# Mutating a nanobody against a DUF2267 protein

The target is a DUF2267 domain-containing protein from Hyphomicrobiales, or possibly one domain of it: MDELVTRLSTAAHIDAARATAAVKAILVFLDKEAPTDAVGDLMDALPGSRQALFDAKAENGEPEGFAGFGAMAAYHALTAVGLSGSEVQIVTKELLAHAREKAGEETVGRIVGSIPGLEAFI

The starting nanobody, numbered sequentially along its chain, is: QVQLQESGGGLVQPGGSLRLSCAASGSLEDFLFIGWYRQAPGKQRELVAAIYLDDRTEYADSVKGRFTISRDNAKNTVYLQMNSLKPEDTAVYYCTAVDREEFDLYWGQGTQVTVSS

The two are predicted to dock like this:
Amino acid sequence: MDELVTRLSTAAHIDAARATAAVKAILVFLDKEAPTDAVGDLMDALPGSRQALFDAKAENGEPEGFAGFGAMAAYHALTAVGLSGSEVQIVTKELLAHAREKAGEETVGRIVGSIPGLEAFI
Amino acid sequence: QVQLQESGGGLVQPGGSLRLSCAASGSLEDFLFIGWYRQAPGKQRELVAAIYLDDRTEYADSVKGRFTISRDNAKNTVYLQMNSLKPEDTAVYYCTAVDREEFDLYWGQGTQVTVSS
């Protein structure tokens, strides 16, 4: 988690609090929209991610309004934490790159392929 | 700048149909996704339907089976076919899109749909 937060903060020129909120929002999104086994494999490869997901759910309860809306839901989840369009683009790109490095192309490919529109973020 | 222009709204009786159109000033392939939102008086804006570059579509539960989103890339136009309309579908309907390059969100001006006997 700290490595990922630092990577996002550096790439998008956002503070650590905003980067942490973005990671939490994406984890909640993936937990709801992606295949359970693929998300499990991703979180196994990202130290601290399961705790961050647990914390995010405790803070916000269940996300609402965008369930089943694929990449559109991810876009709105990230703008809701205060990211601009260009920051969403950078954060999403860097997060997926980090996930590929840590969890491998197969795991990330299963996640990206399962969510309508998410491959256009790459 | 991208321009989105809606048309096709109007007054219709319950059980009726309308087709909304959203004409874009450029290629539809320039967008990550295109969607329709609606806003009834005194309510929050809600997402109704979305279409993605790979033609996959998604719908709010309240409209599933009644509404169909589609696109015609040759005409740079997205459609929302609304069937079996109910009074609770009364709202201003907005076309929205997010561009691929800057991830900027664009809105149309909105078109009124009124479902009343």

Every structure and every effect on binding described here is a computational prediction, not a measurement.

## 1. What does T96Y do?

In the starting design, our first reference, CDR3 residue T96 only grazes the target's M72. T96Y is predicted to be tolerated, with no real change, and is not kept. The tyrosine rests against M72, while the binder's Y52 loses its hydrogen bond to the M72 backbone, so gain and loss may cancel.

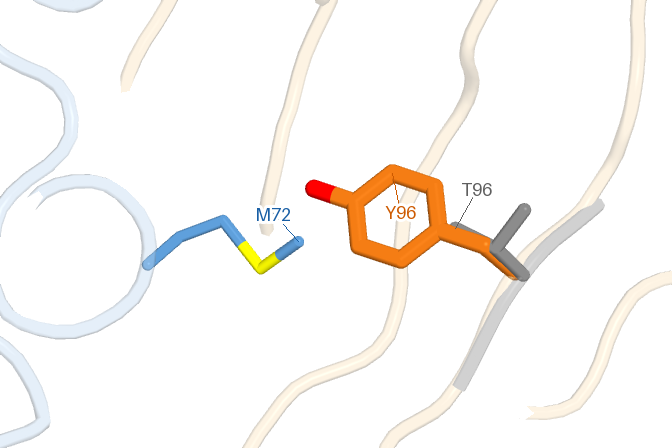
T96Y beside the target's M72, with the old side chain in gray, the new one in orange and the target in blue. Dashes in these pictures mark polar contacts in a single prediction; a bond that most other predictions lack is treated as absent in the text.

## 2. Can leucine stand in for E58?

E58L replaces a CDR2 glutamate that lies against the target's G68, F69 and P116 and hydrogen-bonds to the G70 backbone. The mutant is predicted to bind about as well as the reference, which stays. Leucine keeps only the F69 and P116 contacts, but the binder's Y37 and Y52 gain others, perhaps compensating.

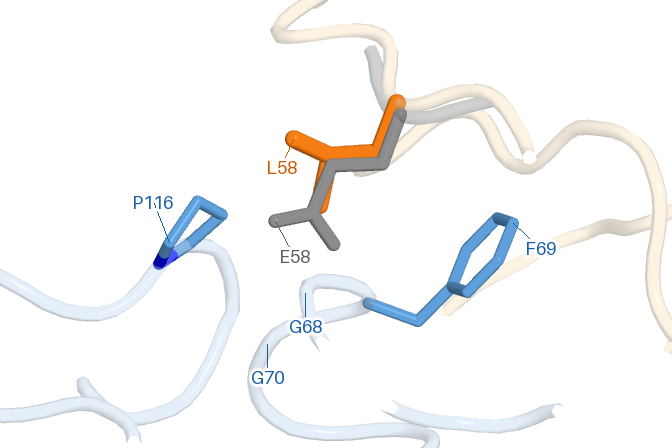
E58L with the target's G68, F69, G70 and P116.

## 3. How does F33M+E102N fare?

F33, in CDR1, sits against the target's M72 and Y75, while E102, in CDR3, just brushes G85 and S86. The pair is predicted to be advantageous, and this mutant becomes the reference.

M33 keeps both contacts and also reaches the target's A71 and F121, and N102 forms a backbone-to-backbone hydrogen bond with S86. Flexible methionine may fit this nonpolar patch more closely than a rigid ring, though this mutant alone cannot divide the credit.

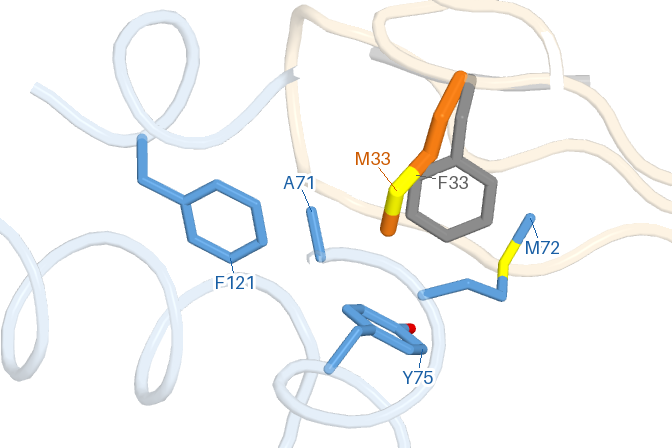
F33M with the target's A71, M72, Y75 and F121.

## 4. What happens with F103L?

F103, in CDR3, nestles among the target's Y75, G85, V88, Q89 and F121, and its backbone hydrogen-bonds to Y75. F103L is predicted to bind far worse and is dropped. Leucine retains the hydrogen bond and most neighbors but no longer packs against Y75. The site probably needs a broad ring to fill it.

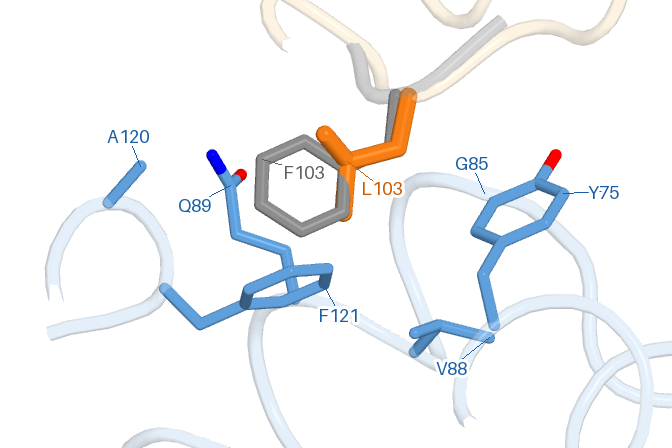
F103L with the target's Y75, G85, V88, Q89, A120 and F121.

## 5. What if position 102 returns to glutamate?

N102E reverts the residue whose backbone pairs with the target's S86. The reversion is predicted to be neutral, and the reference keeps N102. Glutamate makes the same hydrogen bond, which uses no side-chain atoms. Since this mutant differs from the start only by F33M, the earlier gain appears to come from the methionine.

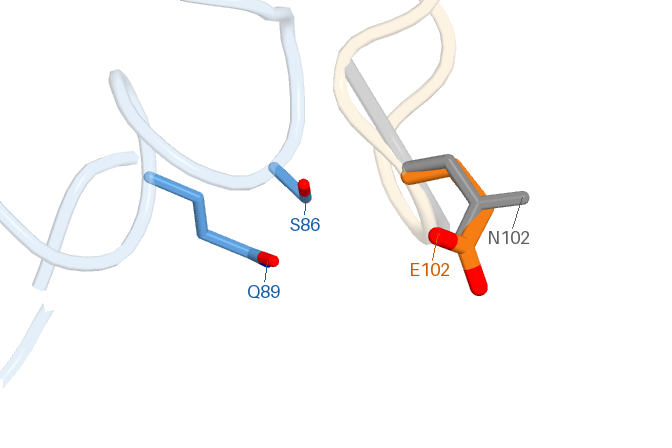
N102E with the target's S86 and Q89.

## 6. How does T96V compare?

T96V swaps the hydroxyl of a threonine at the fringe of the target's M72 for a methyl group. Predicted binding is essentially unchanged, so T96 stays. Valine makes no lasting contact with the target. With tyrosine also tolerated, position 96 seems to contribute little.

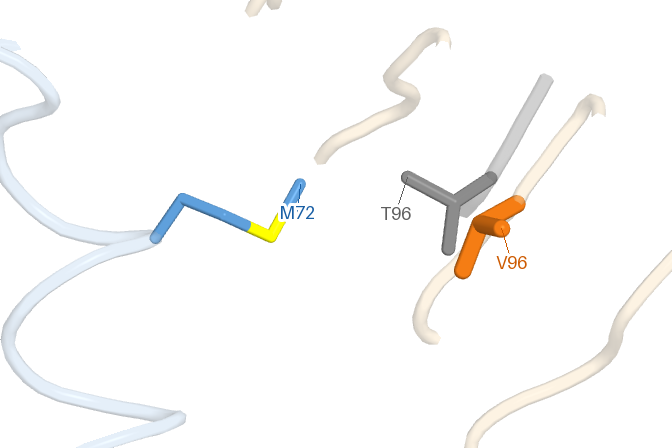
T96V near the target's M72.

## 7. What does tyrosine do at position 58?

E58Y puts a ring where the reference's glutamate touches the target's F69 and P116. It is predicted to be severely damaging and is discarded.

Tyrosine touches the same two residues, but the binder's L32 and M33 lose the target's F121, and its Y37 loses a hydrogen bond to H76. Leucine was tolerated here, so bulk that shifts the binder is a likelier cause than the lost charge.

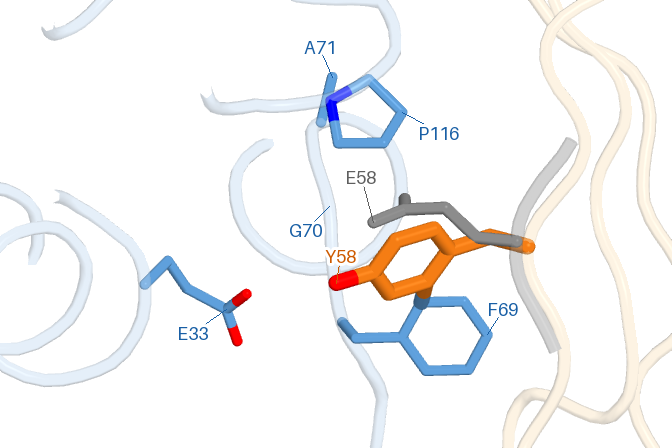
E58Y with the target's E33, F69, G70, A71 and P116.

## 8. What comes of G35D?

G35, in CDR1, has no side chain and scarcely meets the target's M72. G35D is predicted to be tolerated without benefit and is not carried forward. Aspartate now lies against M72. There seems to be room for a short side chain, although a carboxylate offers little to a nonpolar methionine.

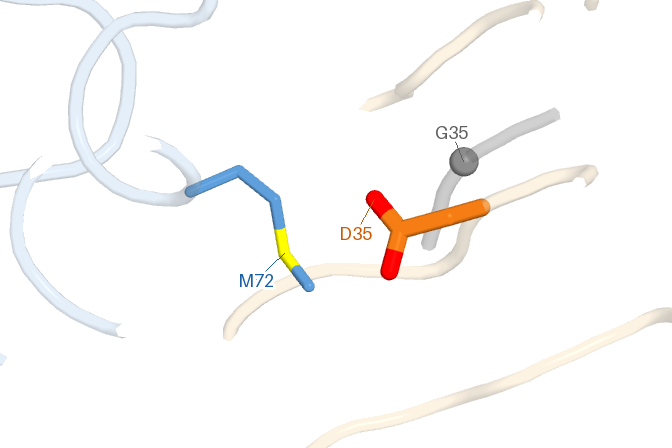
G35D beside the target's M72.

## 9. What is the effect of Y52R+R56E?

Both positions are in CDR2. Y52 rests on the target's P116 and G117, while R56 touches P116 and hydrogen-bonds to the G113 backbone. The mutant is predicted to bind much worse, and the reference stands.

No reliable bound arrangement emerges, so new contacts cannot be described. Losing a ring against proline could matter, as could replacing a hydrogen-bond donor with an acceptor, but the two mutations cannot be separated.

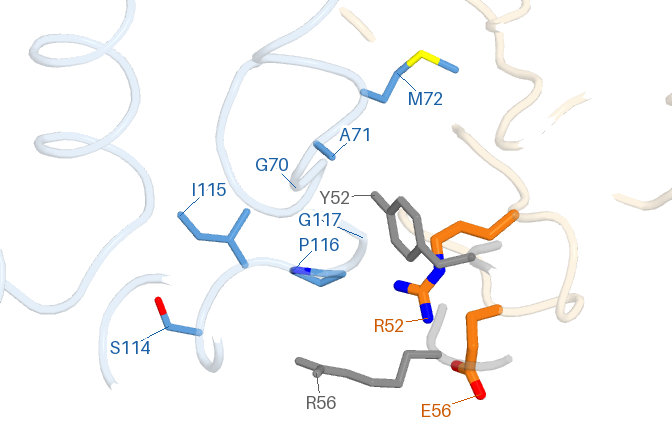
Y52R+R56E with the target's G70, A71, M72, S114, I115, P116 and G117.

## 10. And arginine at position 35?

G35R places a long, positive side chain where glycine hardly reaches the target's M72. The mutation is predicted to be highly damaging and is rejected. The binder has no dependable placement on the target. Because aspartate was tolerated, arginine may simply be too large for the gap, though its positive charge could also count.

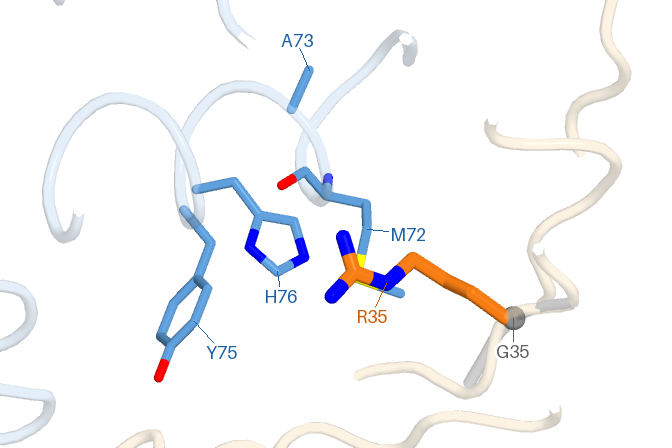
G35R laid onto the reference's pose, with the target's M72, A73, Y75 and H76.

## 11. Can histidine take the place of F103?

F103H puts a smaller, polar ring into the site formed by the target's Y75, G85, V88, Q89 and F121. Binding is predicted to be far worse, so F103 remains.

Histidine keeps the backbone hydrogen bond and the packing on Y75 but loses V88. The binder's L32 and Y37 also lose contacts, and a new salt bridge from its R56 to the target's E119 does not rescue the mutant. Taken with F103L, this suggests the site needs a ring that is both large and nonpolar.

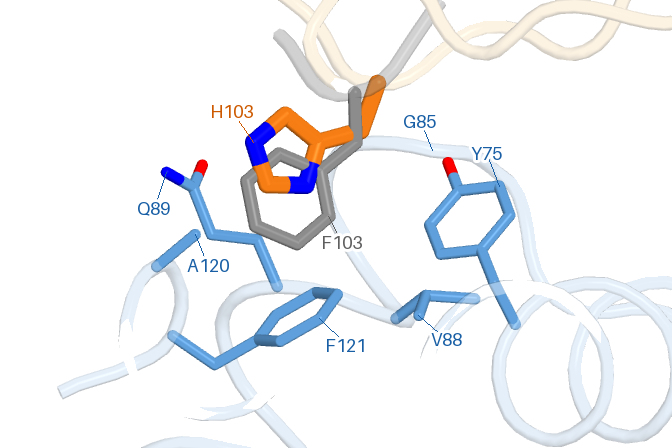
F103H with the target's Y75, G85, V88, Q89, A120 and F121.

## 12. What does L105Y change?

L105, in CDR3, leans on the target's Y75 and H76. L105Y is predicted to bind worse, though not drastically, and is left behind. Tyrosine keeps both contacts and even adds a hydrogen bond to H76, so the contacts do not explain the decline.

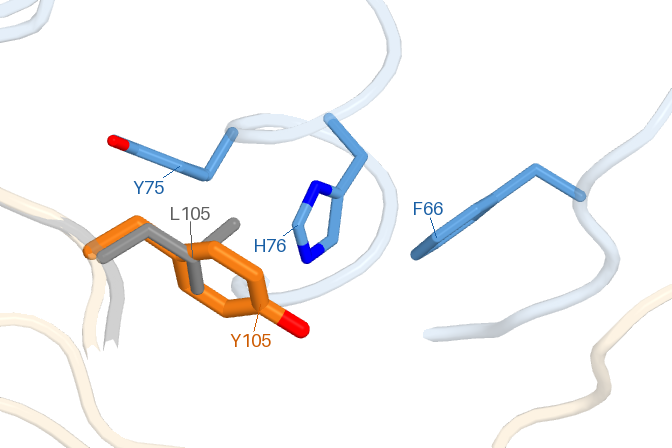
L105Y with the target's F66, Y75 and H76.

## 13. How does N102R+F103L behave?

This mutant alters two CDR3 neighbors: N102, backbone-bonded to the target's S86, and F103, seated among Y75, G85, V88, Q89 and F121. The combination is predicted to be very damaging and is not adopted.

R102 loses the S86 bond, and L103 packs on neither Y75 nor V88. F103L caused a large predicted loss by itself, so it could account for this one. The arginine's own effect is unknown.

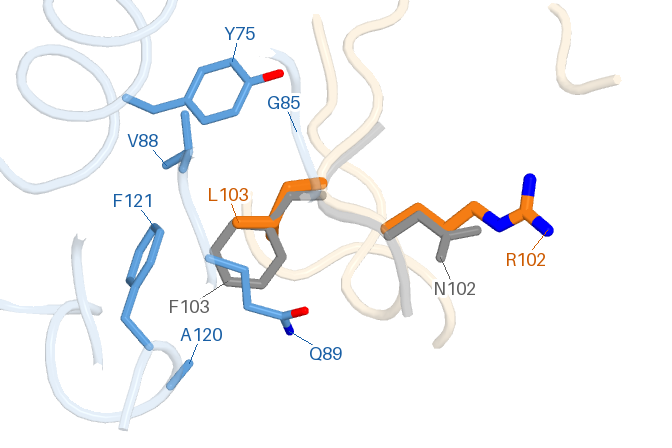
N102R+F103L with the target's Y75, G85, V88, Q89, A120 and F121.

## 14. What follows from M33F+V98N?

M33 spans the target's A71, M72, Y75 and F121, and V98, in CDR3, also presses on Y75. The mutant is predicted to bind far worse, leaving the reference in place.

The restored phenylalanine holds only M72, N98 nearly lets go of Y75, and the binder's N102 loses its bond to S86. Both mutations remove nonpolar cover from Y75, a plausible cause, but their shares are unresolved.

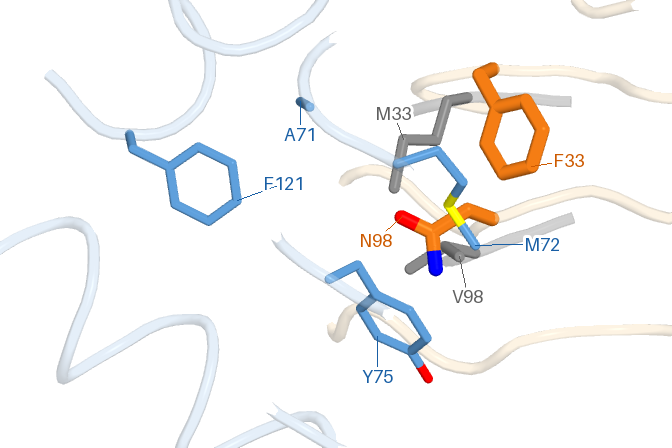
M33F+V98N with the target's A71, M72, Y75 and F121.

## 15. What if E58 is shortened?

E58D keeps the charge but removes one methylene from the side chain touching the target's F69 and P116. It is predicted to be advantageous, and the mutant becomes the new reference.

D58 gives up P116, lies against G68 and F69, and hydrogen-bonds to the G70 backbone. The binder's Y52 also regains a bond to the F69 backbone. A short acid probably fits this glycine-rich loop more snugly. The G70 bond may not be the whole explanation, since E58L lost it from the starting design at no apparent cost.

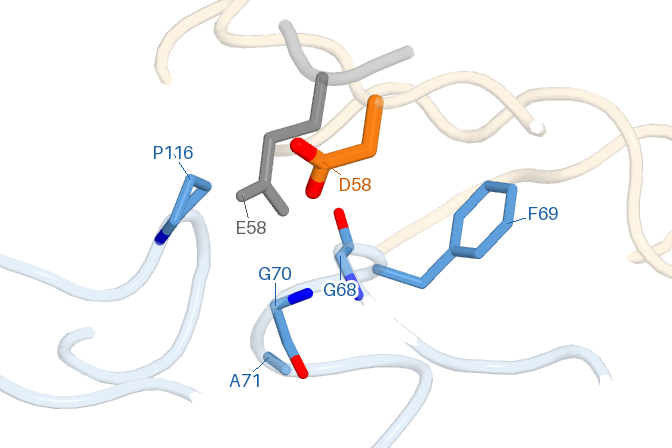
E58D with the target's G68, F69, G70, A71 and P116.

## 16. What does D58V+L105W bring?

In the new reference, D58 touches the target's G68 and F69 and bonds to G70, while L105 rests on Y75. Together the mutations are predicted to be strongly damaging, and neither is kept.

Valine stays against G68 and F69 but cannot make the side-chain hydrogen bond. Tryptophan spreads over the target's M72, Y75 and H76, while the binder's M33 loses A71 and Y75 and its L32 loses F121. The large ring may displace CDR1, but neither mutation was tried alone.

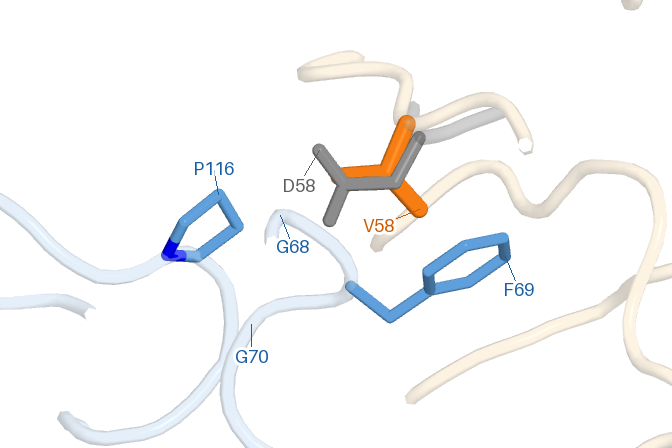
D58V with the target's G68, F69, G70 and P116.

## Which design comes out best?

Mutant 15, carrying F33M+E58D+E102N, is predicted to bind far better than the start, and its interface is modelled with confidence.

Its sequence is: QVQLQESGGGLVQPGGSLRLSCAASGSLEDFLMIGWYRQAPGKQRELVAAIYLDDRTDYADSVKGRFTISRDNAKNTVYLQMNSLKPEDTAVYYCTAVDRENFDLYWGQGTQVTVSS

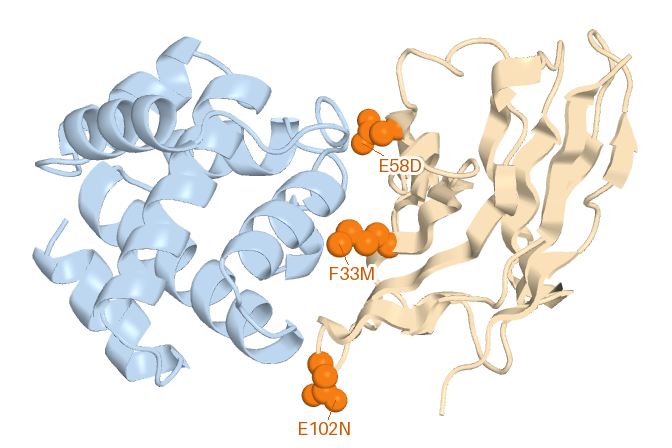
The whole final complex, with the target in pale blue, the binder in pale orange and the side chains that differ from the start as orange spheres.

## What does this target want from a binder?

The predictions favor close nonpolar packing around the target's M72, Y75 and F121. On the binder, that means phenylalanine at 103, flexible methionine at 33 and leucine rather than tyrosine at 105, probably helped by valine at 98.

Along the target's G68–G70 loop, they favor a short aspartate at binder position 58. The binder's Y52 and R56, which meet P116 and bond to the target's backbone, look worth keeping, although they were only changed together. Its framework residues L47 and A60, with A50 in CDR2, cover the target's F69, and its Y37 bonds to H76, but none of these four was varied.

Binder position 96 accepts tyrosine or valine, 102 glutamate or asparagine, and 35 aspartate, all without predicted gain. The predictions argue against arginine at 35, tyrosine at 58, a smaller or polar residue at 103, and adding bulk merely to collect more contacts.